Substitutions in a minibinder against naphthalene 1,2-dioxygenase

The target is naphthalene 1,2-dioxygenase from Paraburkholderia aromaticivorans.

Target sequence: MQESALFIGNLTDIADQDVSRFNVHGVDIAVYRVGDEVFATSNICTHGKAFLSDGYFENFEIECPLHQGRFDVRSGAALCKPLTEDLATYRVEIVEGHVYLEFPCSNN

Starting binder sequence: SLLRRRRRREAEAELRRVLLEMREAIENGELDPEESYRKALAAVRGFESEEDIEDTIADTLDPMTKDQRRAIYRILREALAAWRAEQ

The two are predicted to dock like this:
């Protein structure tokens, strides 16, 4: 599988201890920062129409603002019963304060 | 039916009004969580569909600031949870 590393911003421009919303090639992405660590998932709650970027981020967990489902942002794992699908996650690399998102290429 | 569509539009208009009122209260530093909850719950009770509630919320909150949306969602999630329990 081929991956593209896409620049999404400088680390200092990403709110620490919070979730931010990015549109990356038409995909709605939630980006989470904890100090020097950054994680990325789909921004769409698997329970329905709500954006995780409007949710409540604490202790590596994102809580959907309306459905109160919680997910681990590091793995995408759904943490609540009755649990639904896990979130898609994306690999993040930080190079000299520049944040890149690794995005799978389309299948051939 | 025409009556069902009219009732849906009326419910949507009422919820939108309540949400915009909350935004104004937040801007003025006057948001009362318990009063806002009661108004939000009353408004969502006009709906038959959770999807219609969610669409109305998303559309109305979209132009607001992130801080405003978060403050309003904190109230709405309790009202929606109560609405679900009534179904």
């Amino acid at each position: 599988m081929q991956e593209s590393a896409l620049f999404i911003g400088n680390l200092t421009d990403i709110a620490d201890q919070d979730v931010s919303r990015f549109n990356v090639h038409g995909v709605d992405i939630a980006v989470y920062r904890v100090g020097d660590e950054v994680f990325a998932t789909s921004n769409i709650c698997t329970h329905g129409k709500a954006f995780l970027s409007d949710g409540y981020f604490e202790n590596f967990e994102i809580e959907c603002p309306l459905h109160q489902g919680r997910f681990d942002v590091r793995s995408g794992a759904a943490l609540c019963k009755p649990l639904t699908e896990d979130l898609a996650t994306y690999r993040v690399e930080i190079v000299e304060g520049h944040v890149y998102l690794e995005f799978p290429c389309s299948n051939n | 039916s025409l009556l069902r569509r009219r009732r849906r539009r009326e419910a949507e208009a009422e919820l939108r009004r309540v949400l915009l009122e909350m935004r104004e209260a937040i801007e003025n530093g006057e948001l009362d969580p318990e009063e806002s909850y009661r108004k939000a719950l009353a408004a969502v009770r006009g709906f038959e569909s959770e999807e219609d509630i969610e669409d109305t919320i998303a559309d109305t909150l979209d132009p607001m600031t992130k801080d405003q949306r978060r403050a309003i969602y904190r109230i709405l999630r309790e009202a929606l949870a109560a609405w679900r329990a009534e179904q």

Nothing here is measured: all structures and binding effects are computational predictions.

1. Q: Is there any binding penalty from R77H in the binder?

A: None is predicted, and no bonus either. In helix 4, R77 packs against the target's Y56 and Q68 and forms a salt bridge with its E63. Histidine keeps only Q68, adding a hydrogen bond to it, which suggests that the salt bridge is replaceable. The starting design remains the incumbent, the best so far, on which each mutant is built.

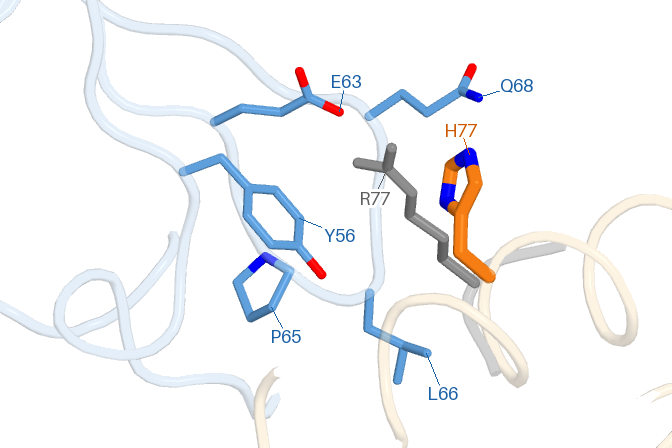
R77H near target Y56, E63 and Q68, with the old side chain gray, the new one orange and the target's residues blue. These views use one predicted model apiece and draw its polar contacts as dashes; the discussion ignores those that don't recur across predictions.

2. Q: Does R69F affect how the binder binds?

A: It seems to: predicted binding weakens greatly. R69, in helix 4, lies against the target's D54 and pairs with its charge. Phenylalanine cannot make that salt bridge, which may be why the mutant has no reliable modelled placement on the target.

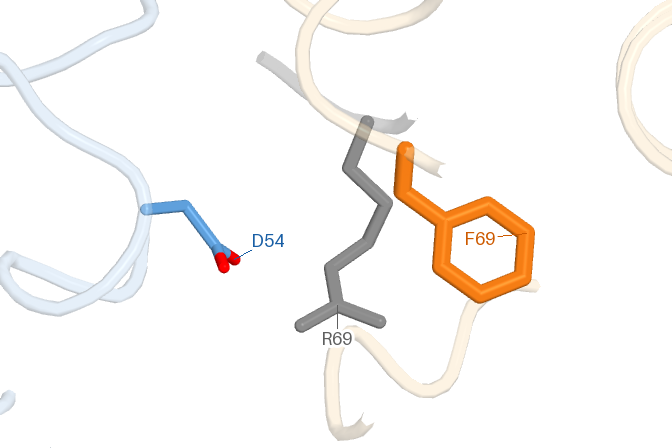
R69F beside target D54.

3. Q: Does E54K+I57K improve, impair or maintain binding?

A: It likely impairs it severely. In helix 3, the binder's E54 rests on the target's L66 and H67 and hydrogen-bonds to H67, while I57 also meets L66. With both lysines, no dependable complex emerges. Positive charge may sit poorly by a leucine and near the target's K49, but neither substitution can be blamed separately.

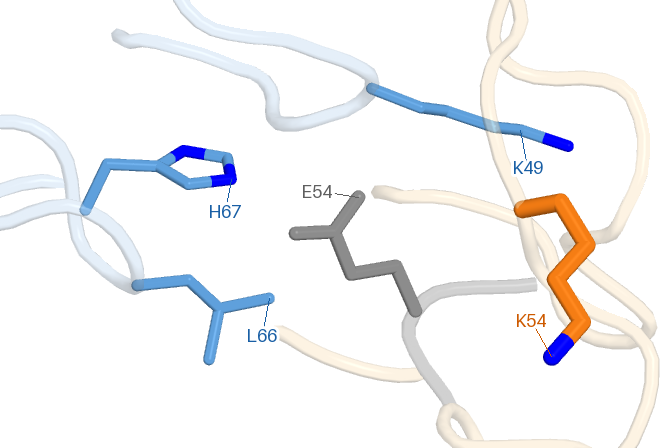
E54K overlaid on the incumbent's pose, with target K49, L66 and H67.

4. Q: Does L80I weaken or strengthen the binder's grip?

A: Neither; the predicted grip is essentially unchanged. Both hydrophobic side chains reach from helix 4 to the target's L66, so the branching seems to matter little. Small rearrangements, including a salt bridge from binder E51 to target K49, bring no net gain, and the incumbent stays.

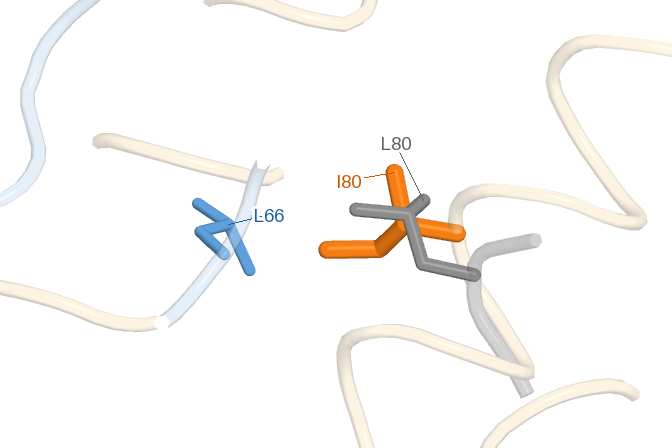
L80I beside target L66.

5. Q: Would K66R make the binder better?

A: Probably, yes. The binder's K66, in helix 4, hydrogen-bonds to the backbone of target V19. Arginine instead forms a salt bridge with target D18 and a hydrogen bond to the S53 backbone, plausibly because its broad guanidinium group can serve two partners. The binder's R70 gives up D18 and gains a bond to the backbone of target D54. This mutant becomes the incumbent.

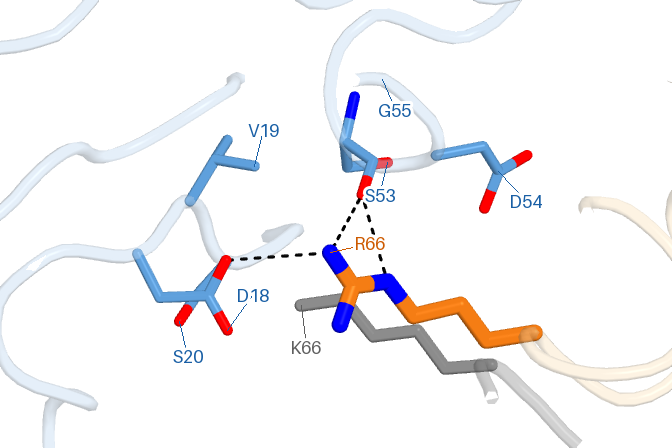
K66R among target D18, V19 and S53.

6. Q: Does R70I+Y73K bind less or more avidly than the incumbent?

A: Far less avidly, by prediction. In helix 4, R70 hydrogen-bonds to the backbone of target D54 and G55, and Y73 covers target D54, P65 and L66. Isoleucine cannot donate those bonds, and lysine lacks the ring's flat surface. Either loss, or both, could explain why the mutant finds no convincing pose.

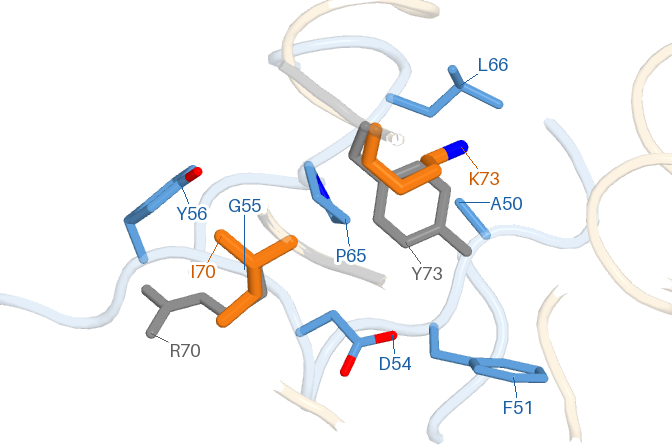
R70I+Y73K overlaid on the incumbent's pose, with target D54, G55, P65 and L66.

7. Q: Does D55E carry a binding penalty?

A: No penalty is expected, nor any bonus. The binder's D55, in helix 3, makes a salt bridge with target K49, whereas the longer glutamate only grazes it. That pairing apparently contributes little, and the incumbent is kept.

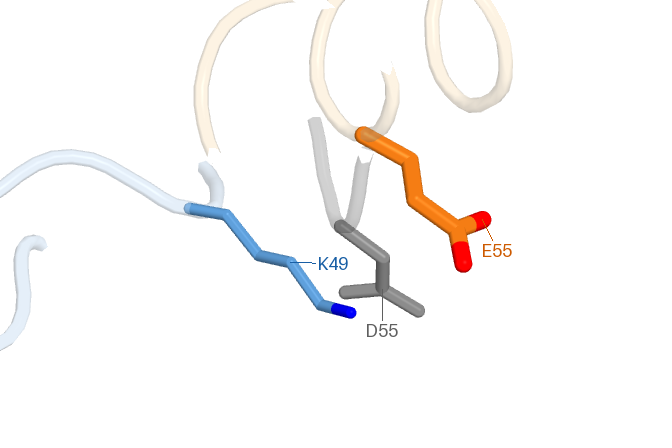
D55E beside target K49.

8. Q: Does R77K have any effect on binding?

A: It seems to: predicted binding improves greatly. The incumbent's R77 now packs on target L66 and Q68, and lysine keeps only L66, so the local contacts do not explain the gain. The slimmer side chain may let helix 3 settle differently: binder A58 meets target F51, binder E54 meets target G48, and binder D59 replaces D55 as the partner of target K49. R77K is carried forward.

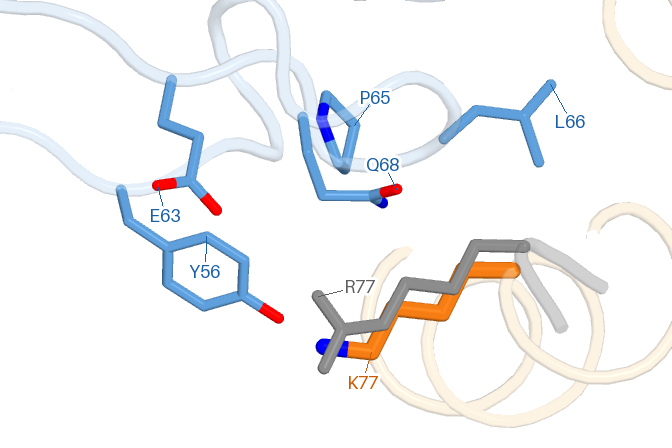
R77K near target L66 and Q68.

9. Q: Will I57L improve binding, impair it or maintain it?

A: It likely impairs it greatly. The binder's I57 only brushes target L66, and leucine makes no lasting contact. Elsewhere, binder A58 leaves target K49 and F51, and binder E54 stops packing on H67, although the salt bridge from binder D55 to K49 returns. Isoleucine's shape may help position helix 3.

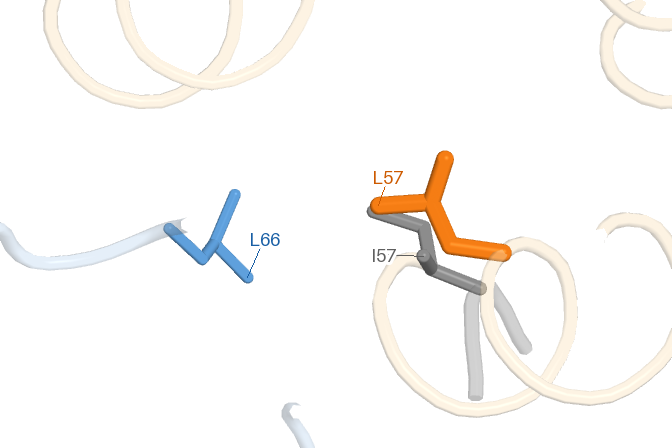
I57L near target L66.

10. Q: Does E54T+R84E loosen or tighten the grip?

A: It tightens it, in the model. The binder's E54 packs on target G48 and H67 and hydrogen-bonds to H67. The shorter threonine lies against target K49 instead, while binder E50 takes up a hydrogen bond to H67 and binder L80 also packs there. Position 84, late in helix 4, barely reaches the target with either charge. The credit cannot be divided, and both substitutions enter the incumbent.

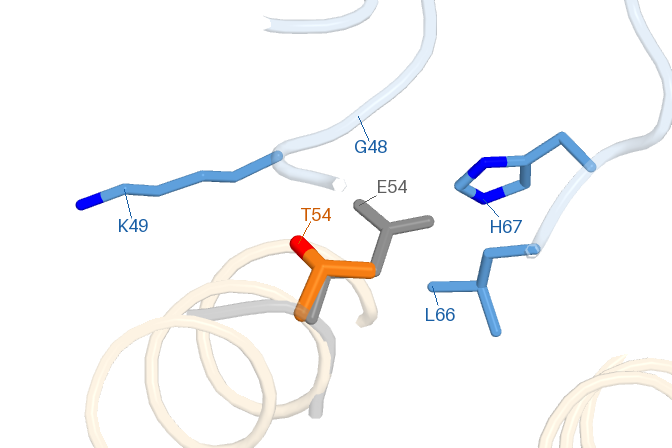
E54T among target G48, K49, L66 and H67.

11. Q: Would the binder be better with Y73E?

A: Probably not; it looks far worse. Y73 now spans target A50, D54, P65 and L66 and hydrogen-bonds to the backbone of target F51. Glutamate removes the ring and brings negative charge toward D54, and no trustworthy pose remains. Together with the earlier lysine mutant, this suggests that a flexible charged chain is a poor replacement for the ring.

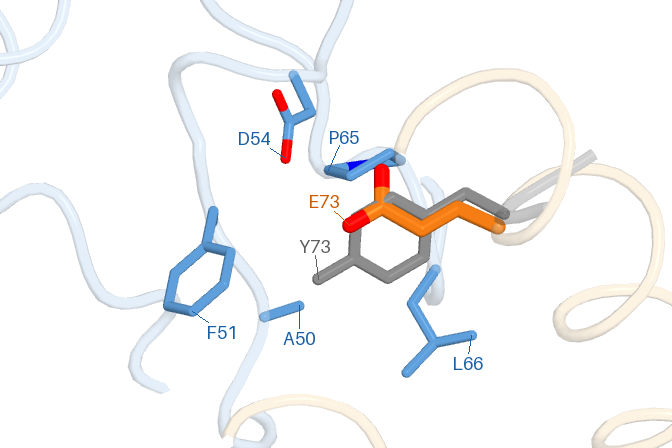
Y73E overlaid on the incumbent's pose, with target A50, F51, D54, P65 and L66.

12. Q: Is L61F+L76W a less or more avid binder than the incumbent?

A: Much less avid, as computed. L61 in helix 3 skims target F51, and L76 in helix 4 skims target L66. Phenylalanine loses steady contact and tryptophan gains none. Binder T54 also leaves target K49, and binder Y73 loses its backbone hydrogen bond. Extra bulk may disturb the helices, though the share of each substitution is unknown.

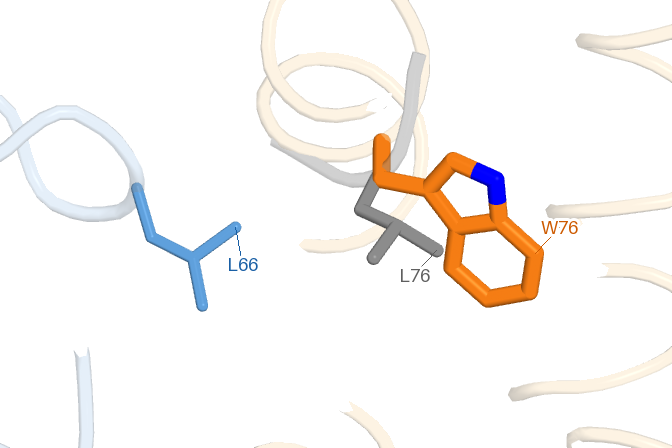
L76W near target L66.

13. Q: Is there a binding cost to T54V?

A: Yes, a large predicted penalty. Valine resembles threonine with a methyl in place of the hydroxyl. It packs on target G48, L66 and H67 instead of K49, and binder A58 loses target F51. Since glutamate and threonine both serve here, a polar oxygen may help seat helix 3, although threonine shows no hydrogen bond to the target.

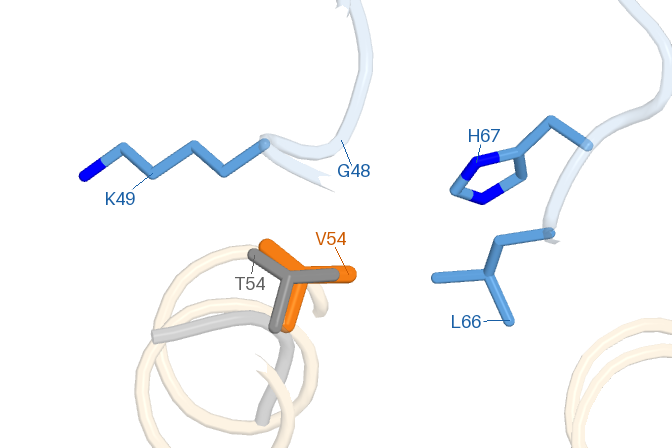
T54V among target G48, K49, L66 and H67.

14. Q: Does L61K alter binding?

A: It seems to: modelled binding weakens sharply. Where leucine only skims target F51, lysine packs on it and hydrogen-bonds to the backbone of target K49. But binder A58 loses F51, binder T54 shifts from K49 to target G48, and binder D55 replaces D59 in the K49 salt bridge. The new contacts seem to cost the helix a better overall fit.

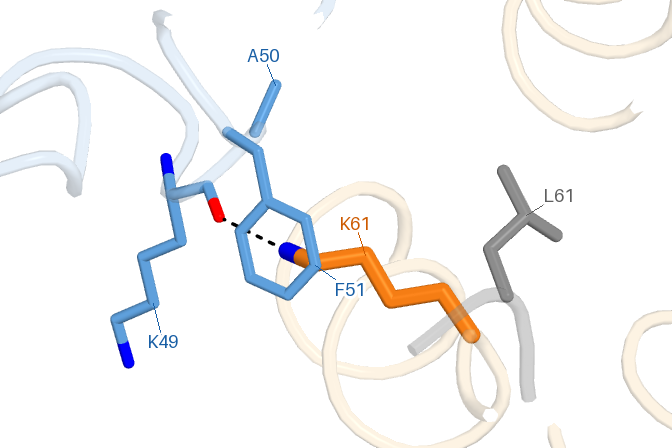
L61K beside target K49, A50 and F51.

15. Q: Is binding improved, impaired or maintained by D62E+R74H?

A: Likely impaired. In helix 3, glutamate preserves both the salt bridge of D62 with target R21 and its packing on target F51. In helix 4, histidine loses the light touch of R74 on target Y56, and binder Y73 slips off target A50. These small changes neither clearly explain the decline nor single out one substitution.

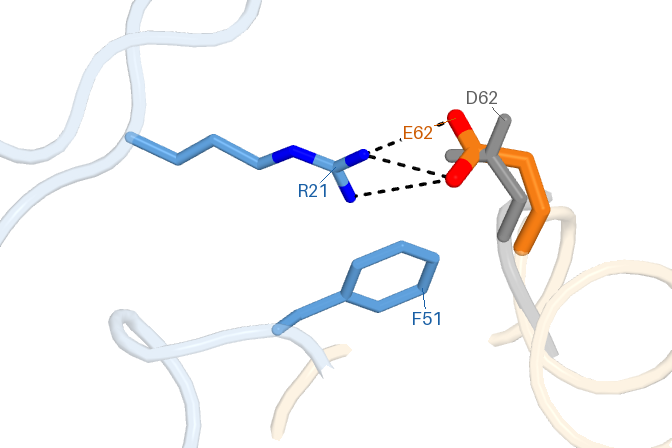
D62E beside target R21 and F51.

16. Q: Does R70Y strengthen or weaken the binder's hold?

A: It is predicted to weaken it greatly. R70 packs on target D54 and hydrogen-bonds to the backbone of D54 and G55, while tyrosine scarcely reaches D54. As the earlier isoleucine mutant also suggests, this site seems to need a long, flexible hydrogen-bond donor.

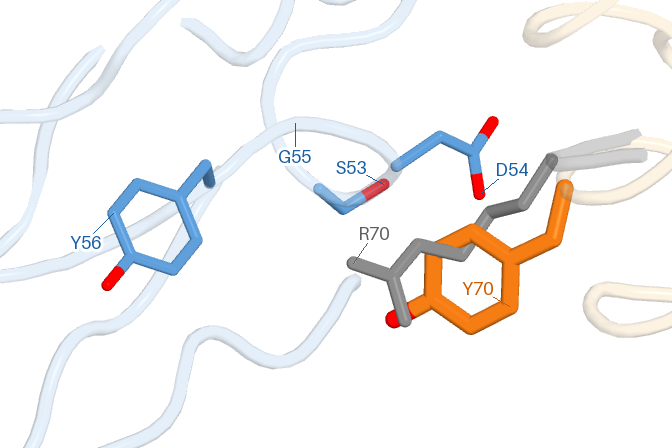
R70Y near target D54, G55 and Y56.

The best design overall carries E54T+K66R+R77K+R84E. It has a confidently modelled interface and is predicted to bind far better than the starting design.

Final binder sequence: SLLRRRRRREAEAELRRVLLEMREAIENGELDPEESYRKALAAVRGFESEEDITDTIADTLDPMTRDQRRAIYRILKEALAAWEAEQ

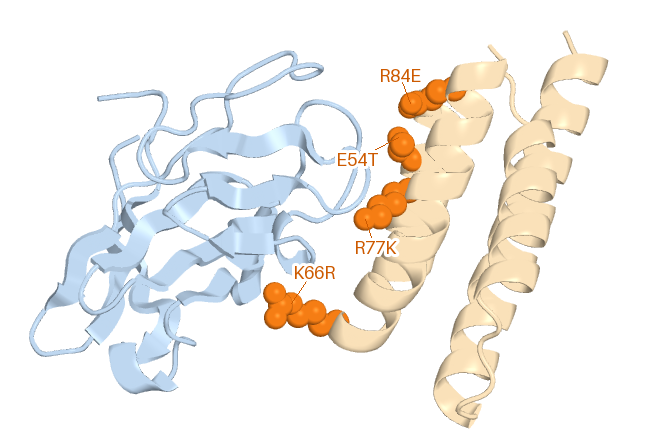
The whole final complex, with the target pale blue, the binder pale orange and side chains that differ from the start as orange spheres.

What does this target want from a binder? On helix 4, the predictions favor arginines at 66, 69 and 70, facing the target's D18, D54 and the backbone from S53 to G55. They favor tyrosine at 73, spread from target A50 to L66, and leucine or isoleucine at 80 against L66. At 77 they prefer lysine to arginine.

On helix 3, they favor polar residues toward the target's K49, H67 and R21: glutamate at 50, threonine at 54 (introduced together with R84E), and aspartates at 59 and 62. The small A58 lies against target K49 and F51. It is never substituted, but its contact with F51 appears with the largest gain and vanishes in several much poorer mutants. Isoleucine at 57 and leucine at 61 are worth keeping despite their slight contact.

The predictions disfavor aromatic rings at binder positions 69 and 70, glutamate at 73, valine at 54, paired lysines at 54 and 57, and added bulk at 61 and 76 together. They also warn against gaining a local contact at the expense of how the whole helix sits on the target.